Designing a nanobody against a DUF2442 domain-containing protein

A proline, set where a short leucine-alanine-glycine loop enters a helix, is the landmark of this site on a bacterial DUF2442 domain-containing protein. Around it lie both hydrophobic and charged side chains.

The target sequence is: MRLVRIREARPLNDYRVQLTLTDGRVVERDLVPLLAGPVFEEIRNDEARFREMRVEGGTLVWPTGADLCPDVLIWGGLPPSDAASDAA

The binder is a nanobody, and it starts as: QWQLVESGGGLVQAGGSLRLSCTASGFTGKIYATGWYRQTAGNEREWVAFINIFGRTYYADSVKGRFTISRDNAKNTVYLQMNSLKPEDTAVYYCATEVPEDRRFDKYWGQGTPVTVSS

Here is the predicted structure of the unmutated complex.
């Protein structure tokens, strides 16, 4: 299985994002459940800061230095961990 | 109701190490982000480290390379390994978890465990 990554991201209203993936899929994700923790406080409390997202290294990054795990964004849920790998 | 209990604090000499534990009880199967904060008298709580629901860790610049956060899901426990401790690390350390409900981030705190680093 080829590794899928985020190619493009377009912030939407209400802390949602449209993602274009390296396999050609376009998906929409609700990021609110992923914005827990102090690193995301500025981002989740200010939509202007949220919209400053960009794609670096195949995932979402903000100018604050916060980033998200790409697998959660791509698969829309539980990421493929070592335990979920079919290579195991 | 669920609650957080910190342990592992104490008195240690500069250069020493401590391991703090934060054990959660009463979780109903929800996955939470958990972190460590610290506070000195008269100051705001400052963030130290956190681990998100998928295991990604983040650290404040002041502790990078010295502190490590980890989680044992089987024990519902989050750890903070503190190495190379300095007197400026002296504080009451609190664990906190965030529960996303109705697009809110309700934060739940433990009671704190004091850490004193002597020079």
């Amino acid at each position: 299985m080829r590794l899928v990554r985020i190619r493009e991201a377009r912030p939407l209203n209400d802390y949602r994002v449209q993602l274009t993936l390296t396999d050609g899929r376009v998906v929409e994700r609700d990021l609110v459940p992923l914005l827990a923790g102090p690193v995301f406080e500025e981002i989740r409390n200010d939509e202007a800061r949220f919209r400053e997202m960009r794609v670096e290294g195949g995932t979402l990054v903000w100018p604050t230095g916060a980033d998200l795990c790409p697998d959660v964004l791509i698969w829309g849920g539980l990421p493929p961990s070592d335990a979920a790998s079919d290579a195991a | 109701q669920w609650q957080l209990v910190e342990s592992g604090g104490g008195l240690v000499q500069a250069g020493g190490s401590l391991r703090l534990s934060c054990t959660a009880s009463g979780f109903t199967g929800k996955i939470y982000a958990t972190g460590w904060y610290r506070q000195t008298a008269g100051n705001e709580r400052e963030w130290v480290a956190f681990i998100n629901i998928f295991g990604r860790t983040y650290y404040a610049d002041s502790v990078k390379g010295r502190f490590t956060i980890s989680r044992d899901n089987a024990k519902n426990t989050v750890y903070l390994q503190m190495n190379s401790l300095k007197p400026e690390d002296t504080a009451v350390y609190y664990c906190a978890t965030e529960v996303p409900e109705d697009r809110r981030f309700d934060k739940y705190w433990g009671q704190g465990t004091p850490v004193t680093v002597s020079s």

All structures and outcomes here are computed predictions, and none has been confirmed by experiment. Numbering is sequential along each chain and follows no antibody scheme. CDR1, CDR2 and CDR3 are the binder's variable loops. Each design is compared with the parent sequence, meaning the best one so far.

What happens with Phe50→Gln in CDR2, where the phenylalanine rests against the target's Gly37, Pro38 and Val39? The result is a predicted gain, and this design becomes the parent sequence. Glutamine keeps those contacts and adds hydrogen bonds to the target backbone at Ala36 and Val39. Exposed backbone offers polar groups that a phenyl ring cannot satisfy, which probably favors the amide.

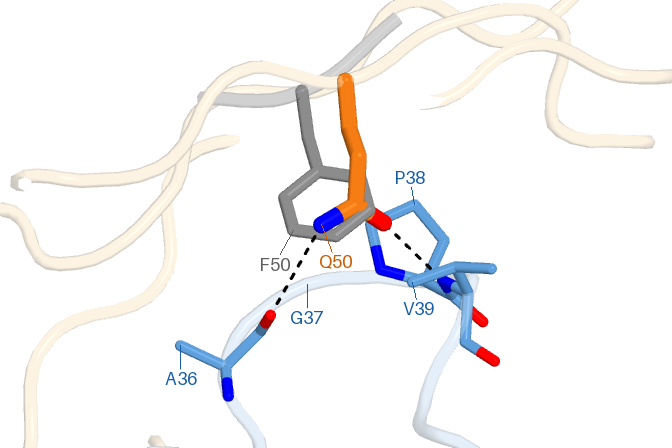
Phe50→Gln, with the old side chain in gray, the new one in orange, and target residues Ala36, Gly37, Pro38 and Val39 in blue. Here and below, any dashes link polar atoms that lie close in one sampled model; only those that persist from model to model count as bonds in the text.

How does Gln50→Trp fare, putting a large ring in place of the amide bonded to the target's Ala36 and Val39? It brings a large predicted loss, so glutamine stays. Tryptophan lies against the target's Ala36, Gly37 and Pro38 without the backbone hydrogen bonds. Its bulk may also disturb its neighbors, since the binder's Ala33 loses contact with the target's Ala36.

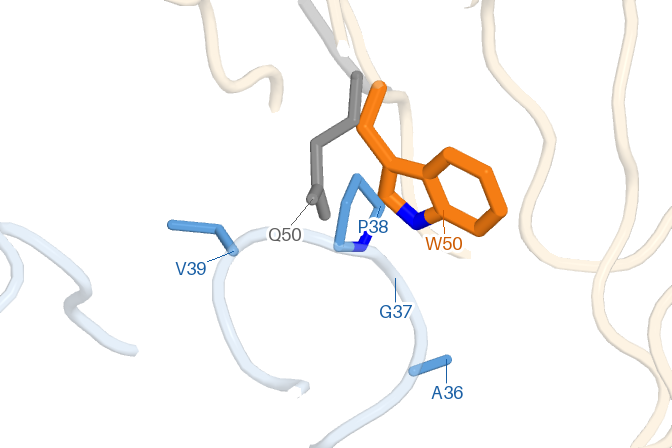
Gln50→Trp beside target residues Ala36, Gly37, Pro38 and Val39.

In CDR3, Phe105 touches the target's Pro33, Leu35, Ala36 and Arg44, so what follows from Phe105→Met? A large loss is predicted. Methionine reaches only Ala36 and Arg44 of that group, and the binder shifts on the target. A flexible chain seems unable to cover this patch as a broad, flat ring does.

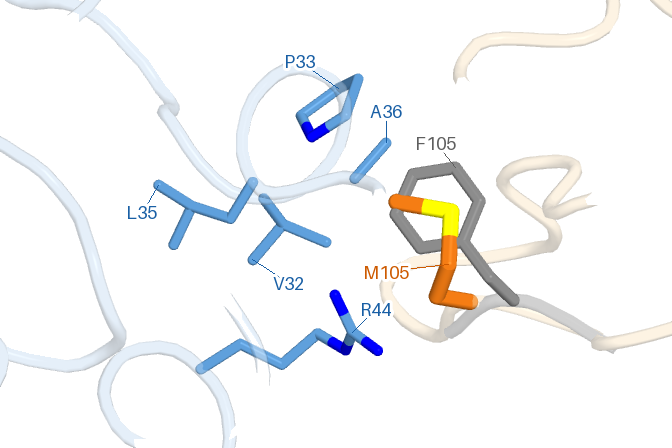
Phe105→Met with target residues Val32, Pro33, Leu35, Ala36 and Arg44.

What is the effect of Arg103→Gly in CDR3, where arginine forms salt bridges with the target's Asp14 and Asp30, bonds to the Asp14 backbone and touches Val32? This is a predicted loss. Glycine only grazes the target's Val32, and the likely cost is the missing positive charge between the aspartates.

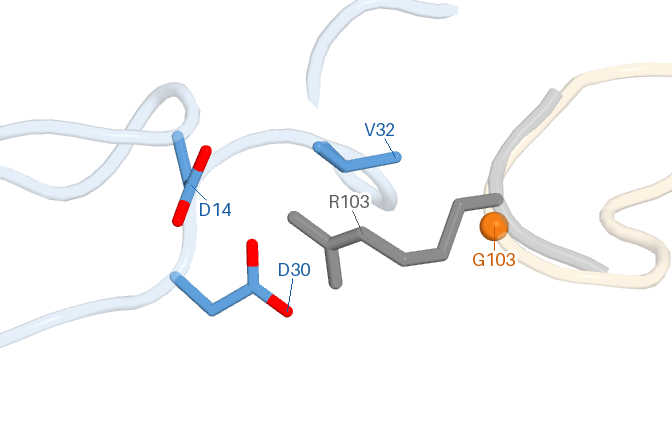
Arg103→Gly with target residues Asp14, Asp30 and Val32.

And what of Arg103→Phe, which offers an aromatic ring where arginine meets the target's Asp14, Asp30 and Val32? Here the predicted loss is large. The binder cannot be placed reliably, so no new contacts can be described. A bulky, uncharged ring is presumably a poor partner for an acidic patch.

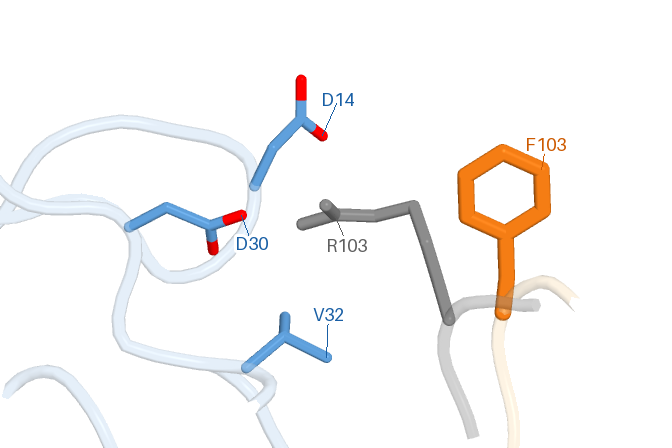
Arg103→Phe near target residues Asp14, Asp30 and Val32.

What does Glu98→Trp do in CDR3, where glutamate touches the target's Gly37, bonds to its backbone and forms a salt bridge with Arg44? The prediction is essentially unchanged, and the parent sequence keeps glutamate. Tryptophan gives up the polar links and lies along the target's Ala36, Gly37 and Pro38. The added packing may roughly repay what is lost.

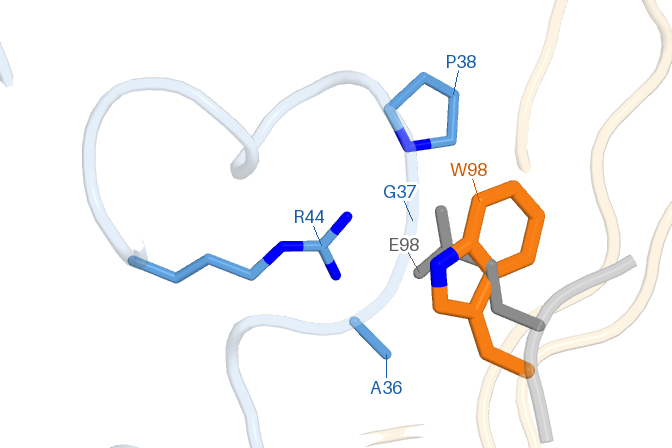
Glu98→Trp with target residues Ala36, Gly37, Pro38 and Arg44.

How does the interface respond to Phe105→Val, replacing the ring that covers the target's Pro33, Leu35, Ala36 and Arg44? The design shows a large predicted loss, with no dependable placement of the binder. Valine is hydrophobic but short and branched. Together with the methionine result, this suggests that the patch calls for size and shape as well as hydrophobicity.

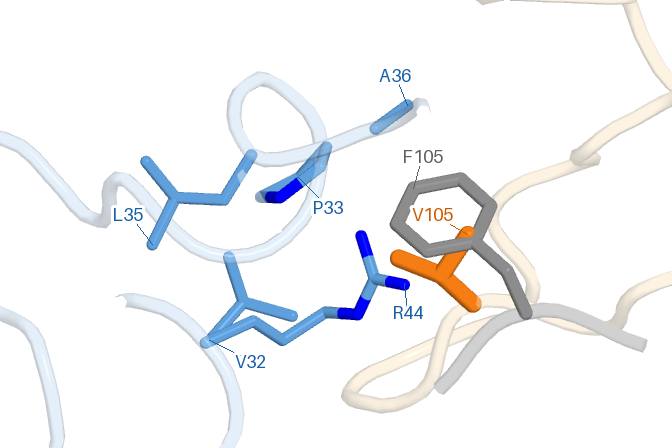
Phe105→Val with target residues Val32, Pro33, Leu35, Ala36 and Arg44.

Phe54 in CDR2 contacts the target's Leu34, Val72 and Pro79, so what comes of Phe54→Leu? Neither a gain nor a loss is predicted, and the mutation is set aside. Leucine retains only the contact with the target's Pro79, which implies that the ring's other contacts contribute little in this parent sequence.

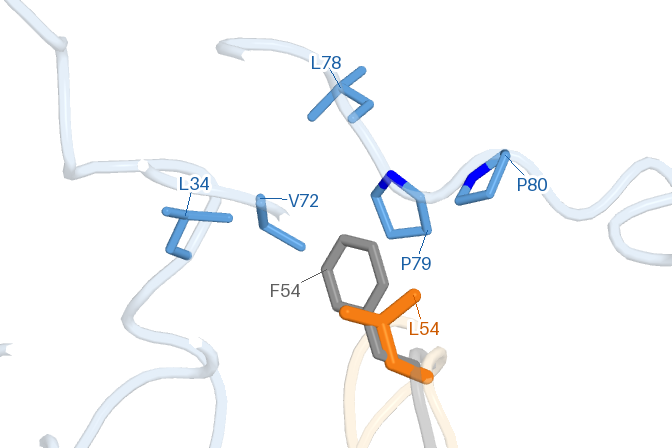
Phe54→Leu among target residues Leu34, Val72, Leu78, Pro79 and Pro80.

What if the same ring, next to the target's Leu34, Val72 and Pro79, receives a hydroxyl through Phe54→Tyr? A gain is predicted, and tyrosine is carried forward. It touches the target's Val72 and Leu78, while the binder's Ile53 loses contact with the target's Pro79. No new hydrogen bond appears, and the contacts do not clearly explain the gain.

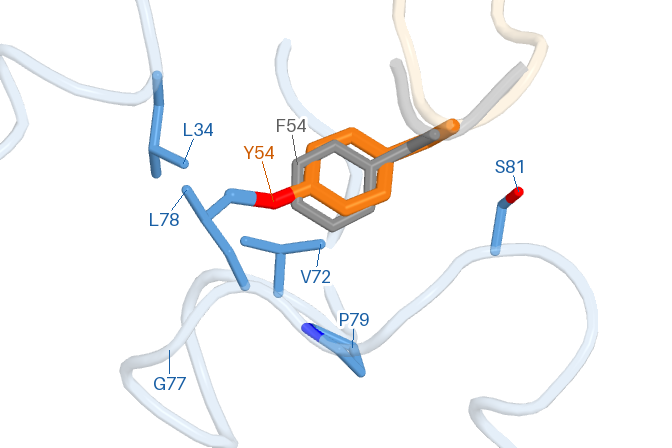
Phe54→Tyr among target residues including Leu34, Val72, Leu78 and Pro79.

In CDR1, where Tyr32 now only brushes the target's Pro33 and Ala36, how does Tyr32→Trp turn out? It gives a predicted loss. Tryptophan makes similarly faint contact with the target's Pro33, Leu34 and Ala36. The larger ring finds no firm packing, though the contacts leave the loss itself unexplained.

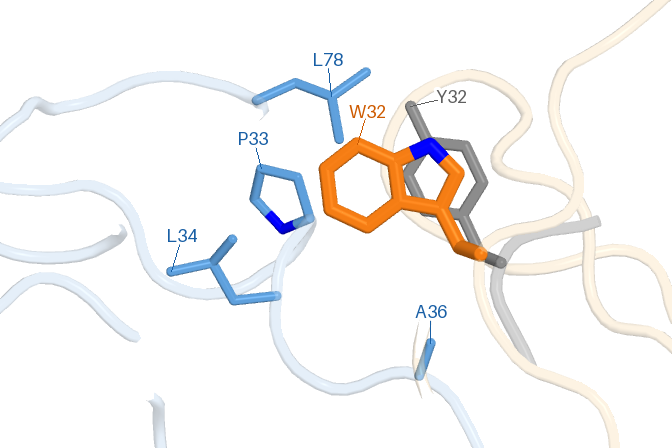
Tyr32→Trp with target residues Pro33, Leu34, Ala36 and Leu78.

What happens when Arg103→His replaces the side chain that engages the target's Asp14, Asp30 and Val32? A large predicted loss follows. Histidine holds no lasting contact with the target. It is shorter than arginine and mostly uncharged at neutral pH, so it probably lacks both the reach and the charge to bridge the aspartates.

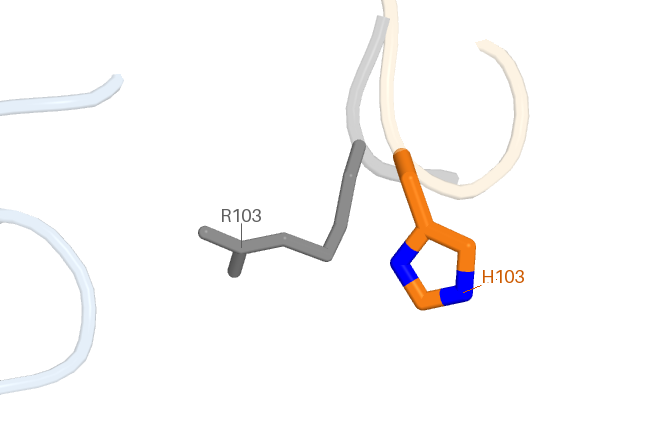
Arg103→His, with the parent binder laid onto the new pose.

Tyr58 in CDR2 sits against the target's Val39 and Phe40 and bonds to the Asp67 backbone, so where does Tyr58→Met lead? It leads to a predicted loss. Methionine touches only the target's Val39, the binder shifts, and its Gln50 loses the bond to the target's Ala36. The tyrosine's ring and hydroxyl may help hold CDR2 in register.

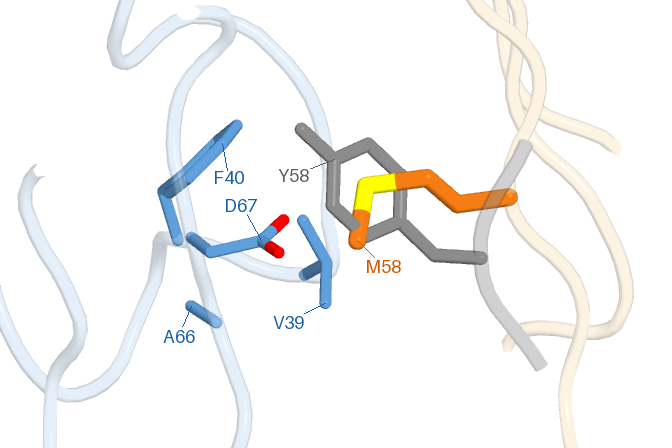
Tyr58→Met with target residues Val39, Phe40, Ala66 and Asp67.

What about Lys107→His in CDR3, where lysine pairs with the target's Glu41 but also lies near its positively charged Arg44? The mutation produces a predicted loss. Histidine forms a hydrogen bond to the target's Arg44, and the salt bridge disappears. That charge pair seems to be worth more than the new bond and any relief from repulsion.

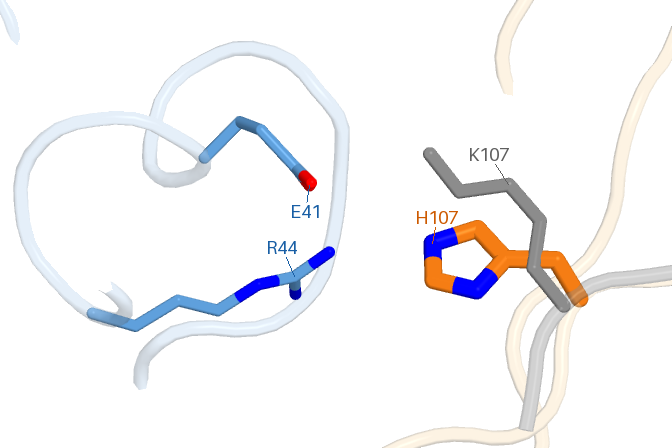
Lys107→His with target residues Glu41 and Arg44.

With Tyr54 now in the parent sequence, how does Arg103→Gly fare at the position facing the target's Asp14, Asp30 and Val32? This time the predicted loss is large. Glycine again just skims the target's Val32, and the missing salt bridges are the likely cause. The contacts do not show why the cost is greater than before.

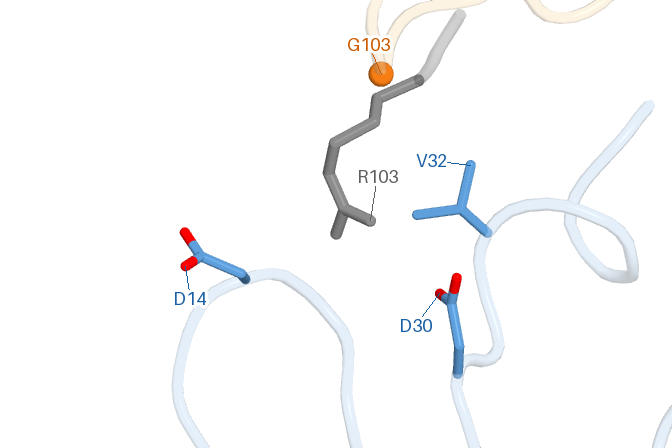
Arg103→Gly in the Tyr54 binder, with target residues Asp14, Asp30 and Val32.

Ile53 in CDR2 has no consistent contact with the target at this stage, so what does Ile53→Trp bring? It brings a predicted gain and joins the parent sequence. Tryptophan bonds to the backbone of the target's Pro33 and leans on Leu34. The binder's Tyr54 also gains packing and a backbone hydrogen bond with that leucine, although its Phe105 leaves the target's Pro33. The long indole ring probably spans a gap, and its NH offers a hydrogen bond donor that the isoleucine side chain lacks.

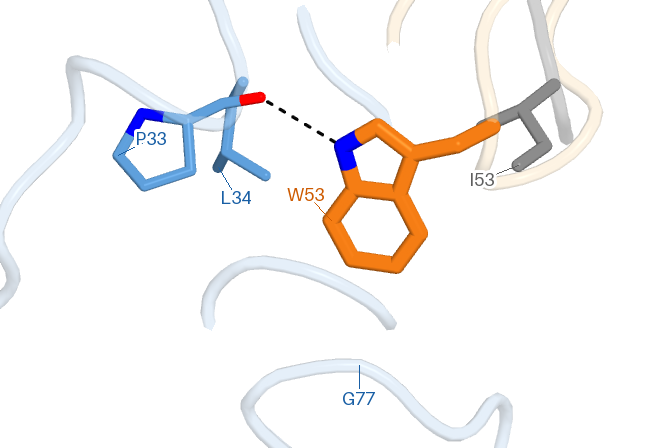
Ile53→Trp with target residues Pro33, Leu34 and Gly77.

What results from reversing a charge with Glu98→Arg, where glutamate bonds to the target's Gly37 backbone and pairs with Arg44? The outcome is a large predicted loss, and the binder's position becomes uncertain. Because neutral tryptophan is tolerated here, the lost salt bridge alone is an unlikely explanation. Repulsion from the target's Arg44 is more plausible.

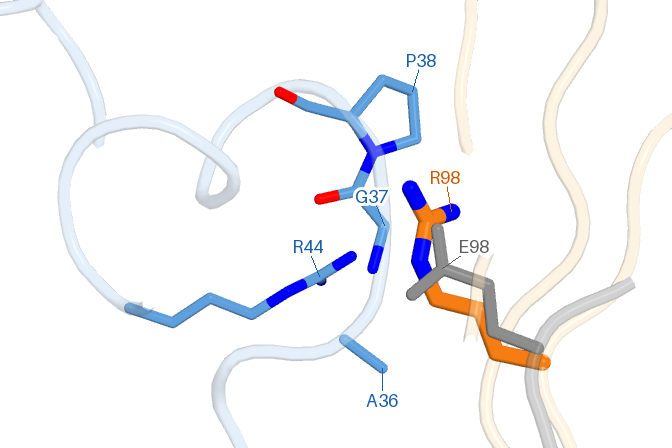
Glu98→Arg laid onto the parent's pose, with target residues Ala36, Gly37, Pro38 and Arg44.

How does Gln50→Asn compare, shortening the amide side chain that bonds to the target backbone at Ala36 and Val39? A loss is predicted. Asparagine still touches the target's Gly37 and Pro38 and bonds to Val39, but the Ala36 bond and the packing against Val39 are gone. Glutamine's extra carbon apparently lets it reach both backbone sites.

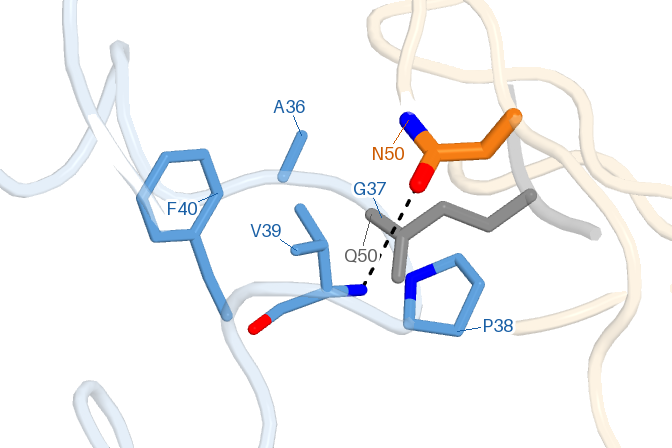
Gln50→Asn with target residues Ala36, Gly37, Pro38, Val39 and Phe40.

The best design overall combines Phe50→Gln, Ile53→Trp and Phe54→Tyr. It shows a large predicted gain over the start, and its interface is modelled with confidence.

Its sequence is: QWQLVESGGGLVQAGGSLRLSCTASGFTGKIYATGWYRQTAGNEREWVAQINWYGRTYYADSVKGRFTISRDNAKNTVYLQMNSLKPEDTAVYYCATEVPEDRRFDKYWGQGTPVTVSS

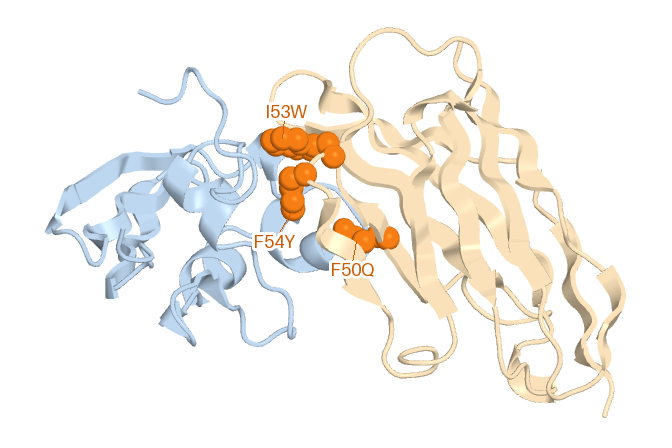
The final complex, with the target in pale blue, the binder in pale orange, and binder side chains Gln50, Trp53 and Tyr54 as orange spheres.

The predictions favor a binder that follows the target's stretch from Pro33 to Val39, bonding to its backbone while packing against its side chains. In CDR2, this means glutamine at 50, tryptophan at 53 and tyrosine at 54, with a tyrosine at 58 reaching the target's Val39, Phe40 and Asp67. The binder's framework residues Tyr37 and Trp47 cover the target's Pro38, while its Asn52 and Arg56 engage the target's Ala36 and Asp67 respectively, though no mutation tests these roles.

In CDR3, the predictions favor arginine at 103 for the target's Asp14 and Asp30, and phenylalanine at 105 for the patch around its Leu35, Ala36 and Arg44. Binder position 98 accepts glutamate or tryptophan. Lysine is preferred to histidine at 107, although its salt bridge is not among the final modelled contacts. The changes to avoid in the binder are a positive charge at 98, loss of the long cationic side chain at 103, methionine or valine at 105, methionine at 58, tryptophan at 32, and an aromatic ring or shorter amide at 50.